# A minibinder against the Smad7 MH2 domain

The target was the MH2 domain of rat Smad7 (mothers against decapentaplegic homolog 7): WCVVAYWEEKTRVGRLYCVQEPSLDIFYDLPQGNGFCLGQLNSDNKSQLVQKVRSKIGCGIQLTREVDGVWVYNRSSYPIFIKSATLDNPDSRTLLVHKVFPGFSIKAFDYEKAYSLQRPNDHEFMQQPWTGFTVQISFVKGWGQCYTRQFISSCPCWLEVIFNSR

The starting design was an 88-residue minibinder: MSIEFPGGVKIMVREEPNGELIAEIFKNDKLKKSIPVSDKNFVDKLEKEAKKLFDDASPEKVAAVRDFGKRLKAADEKFKGFANEDIQ

Predicted starting complex, target first:
């Protein structure tokens, strides 16, 4: 129901992870962990900042598919930052980057809102599935108007979650 | 971050450019109240305003709102300098 890509700044690291289970753990170091282990990926990035942020991913996050959408739970010990087309008011022309503290959740993808966003010109027939929506998640470092980093590709460790059919 | 309840009540948190966090309470996707996390009475105000919007304000829902508010206030204080470092 989604595909997860891991990035370090502008470099994609490892293979795309295809998610078929109802929930996925994405982590750096989680004993007995089952899911996408970022700590096992070979990183050629010698940046001290990237390596420092990699270690802070820790227990990472959990993606859970629910009836109404996809929820992200922050299991790590540091903030994460999320941008998604379904998190902001439909009237807003600017997508916001949302901070999620350790132990908090956010509905990163709302199925009904995503379907509505694919109908921009009010033509109710001839609808395509809402595939190709992307959620961006950065570990530890934020980006956008509140931060010196303006683009997620400047973030040390980040995820791209690409939704397929529901 | 957000928390959602049956009956269309949800609380979302927005960050302003100055690093301040605002808790926003929605009923059926309509914004009803905004409360700065920095407010010294934040938890009490959050509970009071959310309670007005529940169709059934069970003790469990009220406790969940209060827990969310307490945890949010503590996290904002813990990571306050961290967020400002990223603004530079």
């Amino acid at each position: 129901w989604c595909v997860v890509a891991y990035w370090e700044e502008k470099t994609r690291v490892g293979r795309l992870y295809c998610v078929q289970e109802p929930s996925l753990d994405i982590f750096y170091d989680l004993p007995q962990g089952n899911g996408f282990c970022l700590g096992q990926l070979n990183s050629d990035n010698k940046s001290q900042l990237v390596q420092k942020v990699r270690s802070k991913i820790g227990c990472g996050i959990q993606l859970t598919r629910e009836v109404d959408g996809v929820w992200v739970y922050n299991r790590s010990s540091y903030p994460i930052f999320i941008k998604s087309a379904t998190l902001d008011n439909p009237d807003s022309r600017t997508l916001l980057v949302h901070k999620v503290f350790p132990g908090f959740s956010i509905k990163a993808f709302d199925y009904e809102k995503a379907y509505s966003l694919q109908r921009p010109n009010d033509h109710e027939f001839m609808q395509q599935p809402w595939t190709g929506f992307t959620v961006q998640i950065s570990f530890v470092k934020g980006w956008g108007q509140c931060y010196t980093r303006q683009f997620i590709s400047s973030c040390p460790c980040w995820l791209e979650v690409i939704f397929n059919s529901r | 971050m957000s928390i959602e309840f049956p009956g269309g009540v949800k609380i979302m948190v927005r960050e302003e450019p100055n690093g301040e966090l605002i808790a926003e309470i929605f009923k059926n996707d309509k914004l009803k109240k905004s409360i700065p996390v920095s407010d010294k009475n934040f938890v009490d105000k959050l509970e009071k305003e959310a309670k007005k919007l529940f169709d059934d304000a069970s003790p469990e829902k009220v406790a969940a709102v209060r827990d969310f508010g307490k945890r949010l206030k503590a996290a904002d204080e813990k990571f306050k300098g961290f967020a400002n470092e990223d603004i530079q």

The site centred on target residues Lys99 to Lys107. The binder's first strand made backbone hydrogen bonds there, its second helix covered the target's Phe101 and Phe104, and its tail reached the target loop from Val140 to Arg149. All structures and binding effects here were computed, and only experiments could confirm them.

Each trial mutated the baseline, the best design up to that point, and mutations were carried forward only where noted.

## The strands and neighbouring contacts

In trial 1, the S2T variant's predicted grip was no tighter or looser than before. Threonine kept serine's backbone hydrogen bond with target Ser105, which needs no particular side chain. It added contact with target Ile106, while the tail lost a salt bridge.

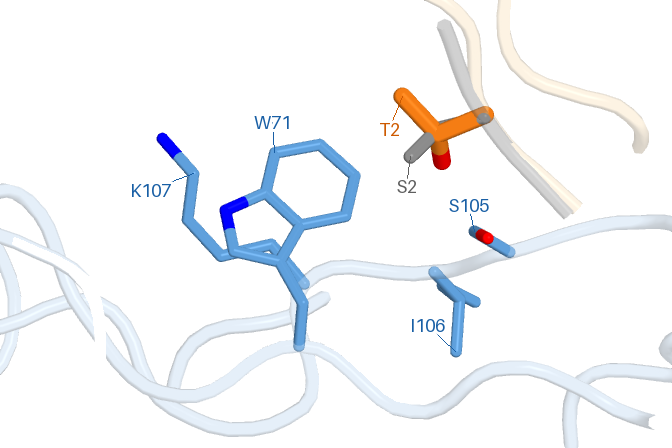
S2T beside target Trp71 and Ser105 to Lys107, with the old side chain gray, the new one orange and target residues blue. Throughout, dashed lines are the polar contacts of just the one model drawn; the description keeps to bonds found in a majority of the models.

With S2Q and L72F in place in trial 2, the modelled binder underperformed the baseline. The glutamine reached target Trp71, Ile106 and Lys107, and the phenylalanine met target Phe101 and Phe104 as leucine had. The larger ring may have fitted poorly, but the contacts showed no clear cause.

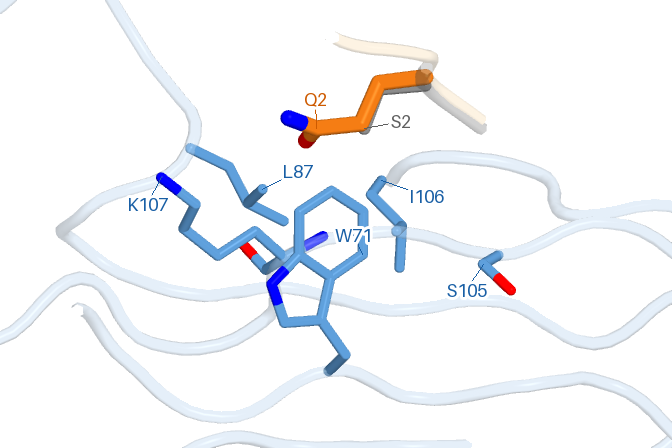
S2Q among target Trp71, Leu87 and Ser105 to Lys107.

In trial 3, K10A and D29W left predicted binding about as it was. Alanine removed a like charge near target Lys113, while tryptophan replaced a salt bridge to that lysine with packing. The relief and the loss may have cancelled.

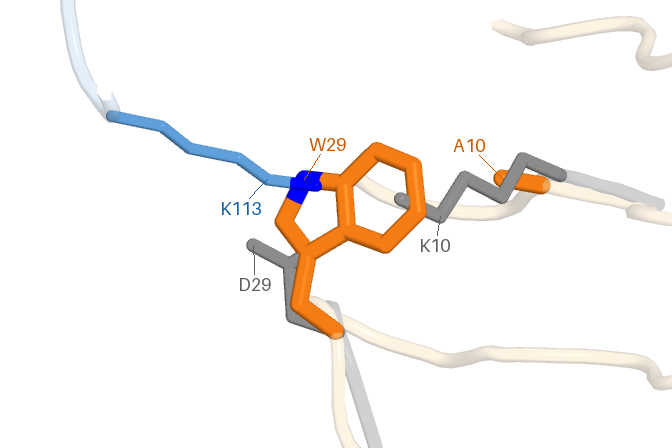
K10A and D29W around target Lys113.

Trial 4 tested L21I, and the computed grip was essentially unchanged. Leucine had rested against target Phe101, whereas isoleucine made no consistent contact, suggesting that this position contributed little.

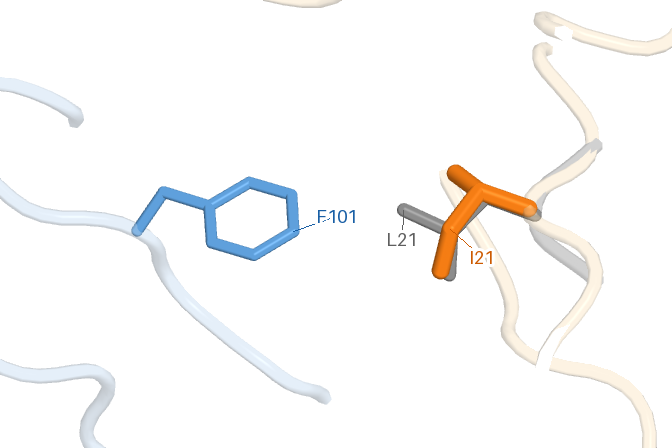
L21I near target Phe101.

Carrying E15F, A83W and I87Q in trial 5, the binder was predicted to fall short of the baseline. Phenylalanine still touched target Lys99 and Tyr147 but gave up glutamate's salt bridge and hydrogen bond to them. The tryptophan only grazed the target, and the glutamine hydrogen-bonded to target Cys146 and Thr148. Losing the glutamate was a plausible cost, though other contacts shifted too.

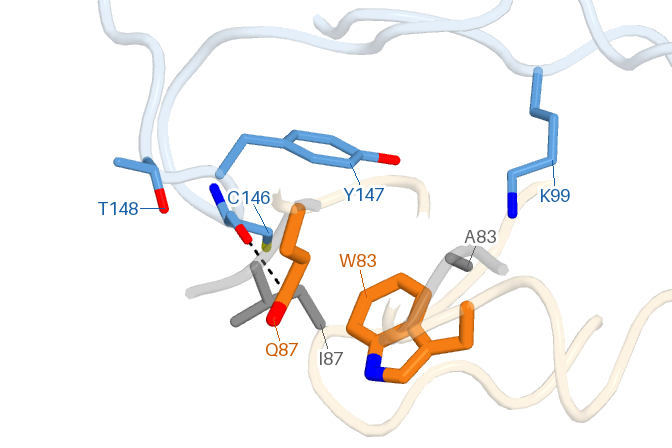
A83W and I87Q with target Lys99 and Cys146 to Thr148.

What I3R did in trial 6 was strengthen predicted binding slightly, and it joined the baseline. Neither isoleucine nor arginine engaged the target consistently. Binder Glu15 gained packing against target Tyr147, so any benefit was presumably indirect.

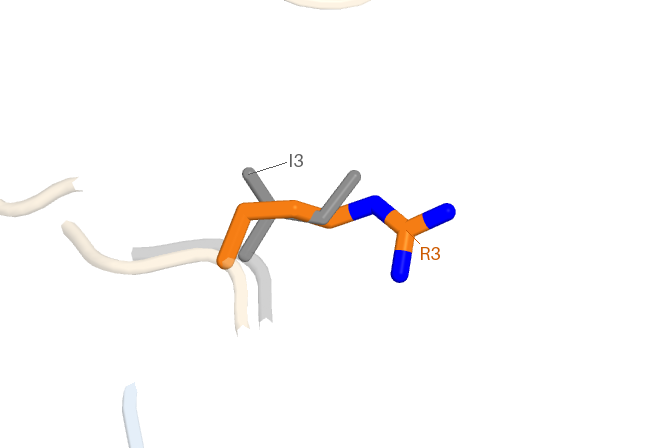
I3R, with no target residue close enough to draw.

## The second helix and the tail

In trial 7, the R71M variant's modelled grip was probably looser. Methionine preserved the contact with target Phe104 but could not reproduce arginine's hydrogen bond to the backbone of target Gly103. This position seemed to need a polar tip as well as a greasy stalk.

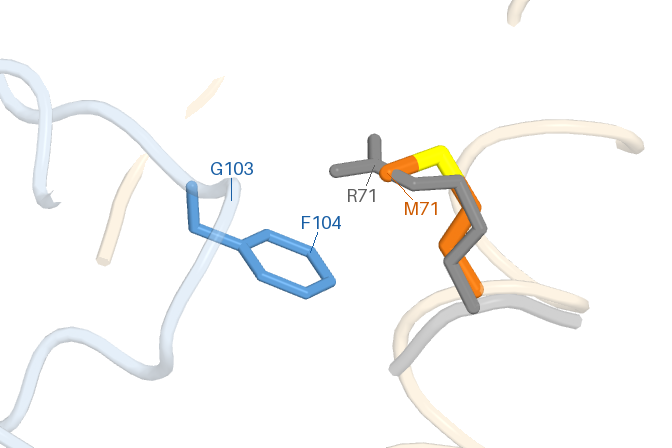
R71M beside target Gly103 and Phe104.

With A83G in trial 8, the binder was predicted to match the baseline. Alanine had only brushed the target, whereas glycine, with its greater conformational freedom, formed a backbone hydrogen bond with target Gly142. Binder Asn84 replaced Ile87 against target Tyr147, so the tail rearranged without net benefit.

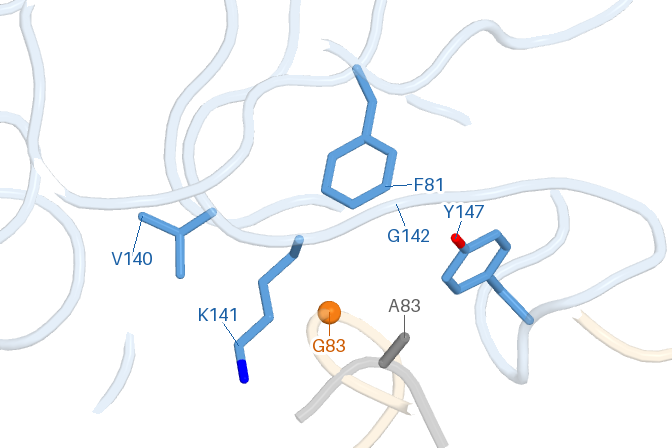
A83G near target Phe81, Val140 to Gly142 and Tyr147, with the old binder laid onto the new pose.

In trial 9, F68L and R71H weakened predicted binding greatly, and the binder could no longer be placed reliably. Both original residues had leaned on target Phe104, and the arginine had also bonded to target Gly103. Shortening both may have undermined the helix's seat, though their shares could not be separated.

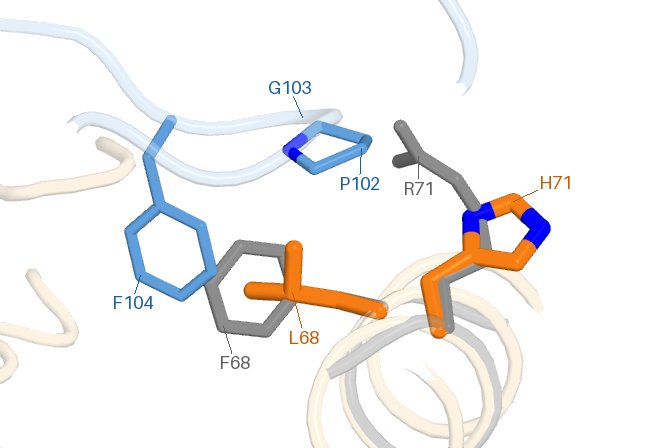
F68L and R71H near target Pro102 to Phe104, with the old binder laid onto the new pose.

## Around the rim of the site

Trial 10 combined S2Q with D76N, and the expected grip stayed about the same. Glutamine again reached target Trp71 and Ile106, while asparagine, like aspartate, only skimmed target Phe101. Tolerance of S2Q here made L72F the likelier culprit in trial 2.

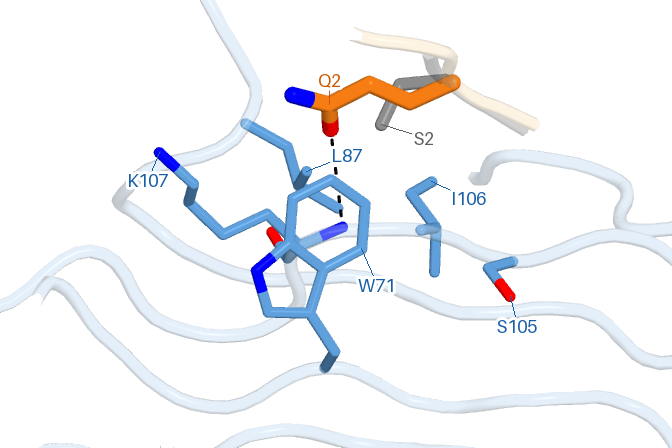
S2Q with target Trp71, Leu87 and Ser105 to Lys107.

With K10Y and F79Y in trial 11, the modelled binder stayed level with the baseline. Binder Tyr10 removed the like charge near target Lys113 but made little contact. Binder Tyr79 lay against target Pro79, Phe101 and Pro102 as phenylalanine had, suggesting that the shared ring was what mattered.

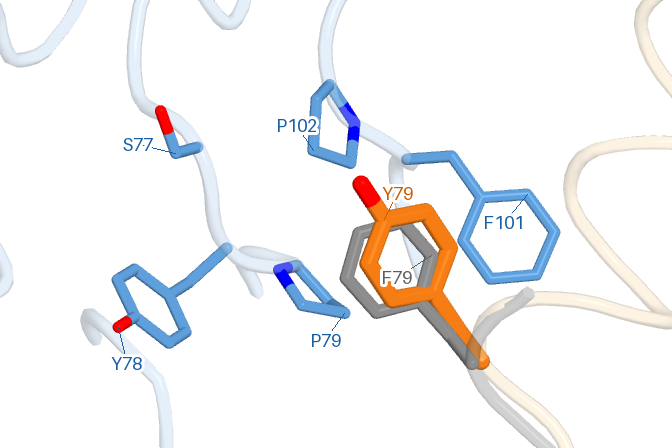
F79Y among target Ser77 to Pro79, Phe101 and Pro102.

In trial 12, E4R, M12N and E16L had little effect on computed binding. Arginine stayed against target Trp71 and exchanged a salt bridge with target Lys107 for one with target Glu66, so either charge found a partner. The other mutated positions were marginal contacts at most, before and after.

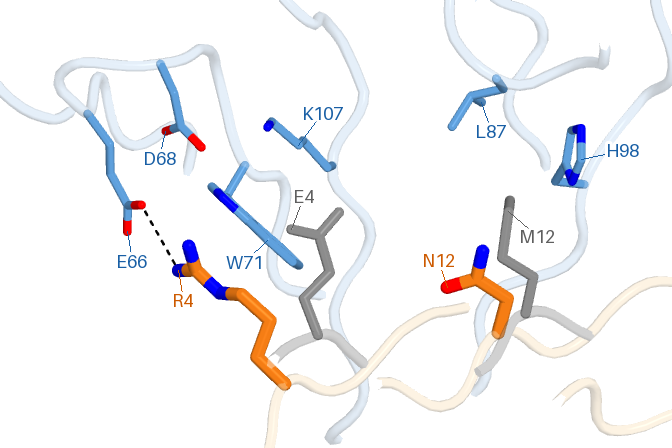
E4R and M12N with target Glu66, Asp68, Trp71, Leu87, His98 and Lys107.

Trial 13 combined K10Y, A83G and E85K; the predicted grip was tighter, and all three entered the baseline. The tyrosine remained peripheral, and the glycine again bonded to target Gly142. Binder position 85, previously unengaged, now hydrogen-bonded through its backbone to target Lys141. E85K was the only new ingredient, but it may have depended on the glycine's flexibility, so the credit belonged to the combination.

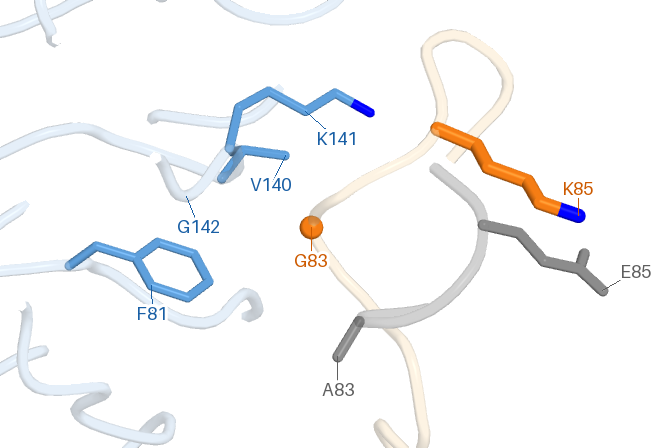
A83G and E85K near target Phe81 and Val140 to Gly142, with the old binder laid onto the new pose.

## Along the strands and second helix

With E16Q in place in trial 14, the binder was computed to match the baseline. Glutamate and glutamine both made only glancing contact with target Cys146, so the charge apparently mattered little.

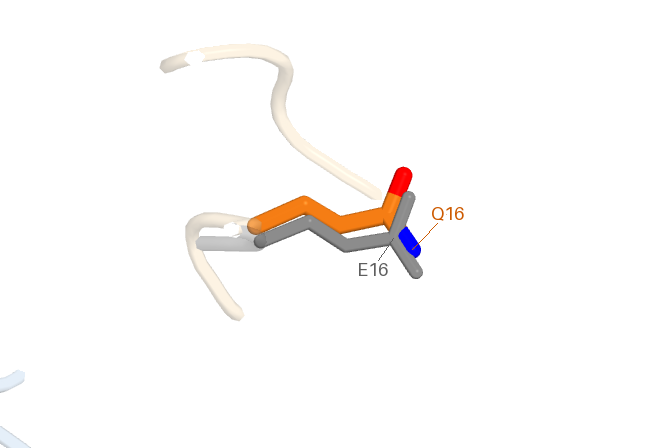
E16Q, with no target residue near enough to draw.

In trial 15, E16Q with K61D strengthened predicted binding slightly, and both were kept. Since E16Q alone had been neutral, the gain pointed to K61D or the pairing. Binder position 61 had no lasting target contact in either form, so the contacts left this unexplained.

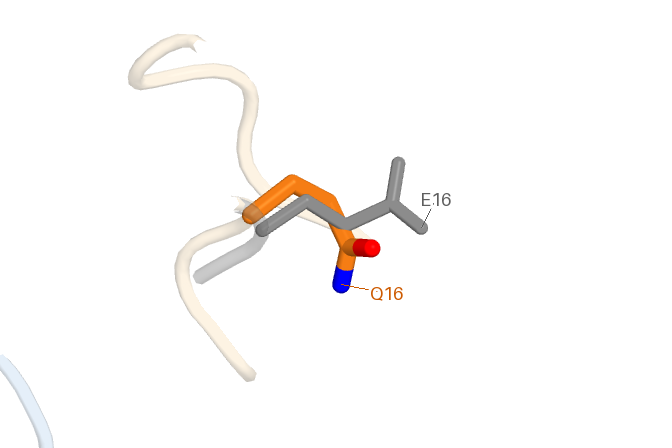
E16Q, shown without target residues because none lay close enough.

In trial 16, the variant with M1F and E15Y had a far looser predicted grip. Phenylalanine kept methionine's hydrophobic neighbours but lost its backbone bond with target Lys99, and binder Ser2 lost its bonds to target Ser105 and Lys107. Tyrosine lay against target His98 and Lys99, forfeiting glutamate's salt bridge and hydrogen bond. A displaced first strand, the missing carboxylate, or both could have been responsible.

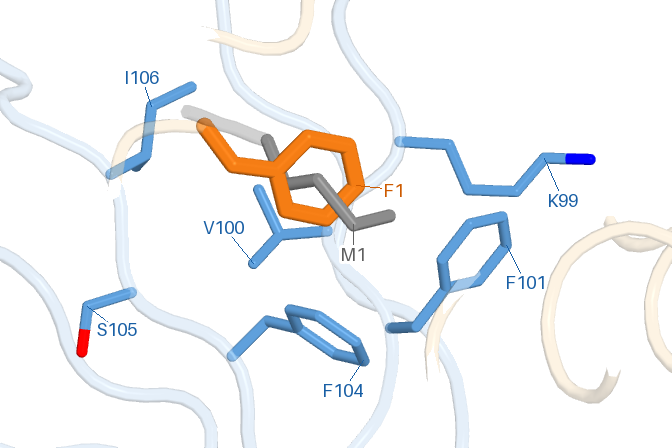
M1F among target Lys99 to Phe101 and Phe104 to Ile106.

With S2E and R71V in trial 17, the binder was predicted to underperform the baseline. Glutamate kept the backbone bond with target Ser105 and touched target Trp71 and Ile106, but lost the bond to target Lys107. Valine touched target Phe104 without bonding to target Gly103. That echoed R71M and made the valine the likelier cause, although neither mutation was isolated.

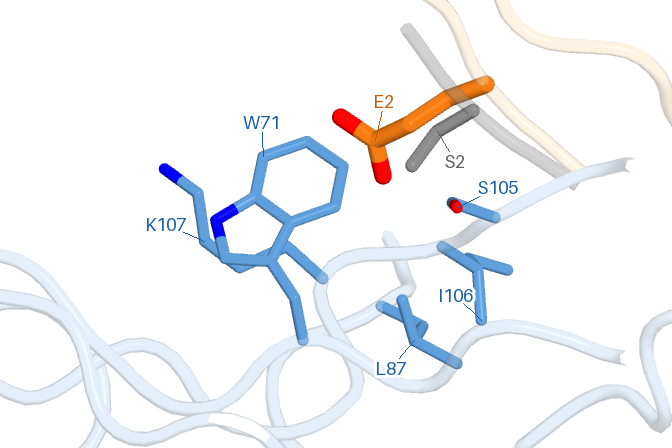
S2E beside target Trp71, Leu87 and Ser105 to Lys107.

## The whole interface

The best design came from trial 15 and carried I3R, K10Y, E16Q, K61D, A83G and E85K. It was predicted to bind far better than the start.

Its sequence was: MSREFPGGVYIMVREQPNGELIAEIFKNDKLKKSIPVSDKNFVDKLEKEAKKLFDDASPEDVAAVRDFGKRLKAADEKFKGFGNKDIQ

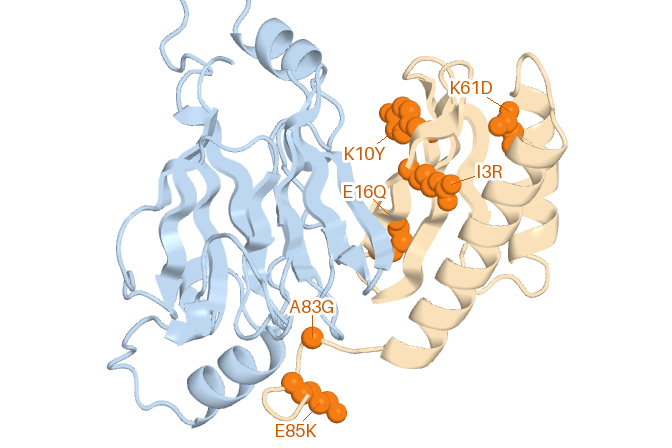
The final complex, with the target pale blue, the binder pale orange and side chains that differ from the start as orange spheres.

The predictions favored hydrophobic cover over target Phe101 and Phe104, supplied by binder Met1, Phe68, Leu72, Ala75 and an aromatic residue at position 79. Around that patch they favored polar anchors: backbone pairing through binder residues 1 and 2, Glu15 facing target Lys99 and Tyr147, and binder Arg71 reaching the backbone of target Gly103. In the tail, they favored binder Gly83 and Lys85, introduced alongside Tyr10, with backbone bonds to target Gly142 and Lys141.

Binder positions 2, 4, 10, 16 and 21 tolerated change, and extra contacts alone did not ensure a gain. The changes to avoid were replacing Arg71, shrinking Phe68, and putting aromatic rings at binder positions 1, 15 or 72, although only Arg71 among these was mutated on its own.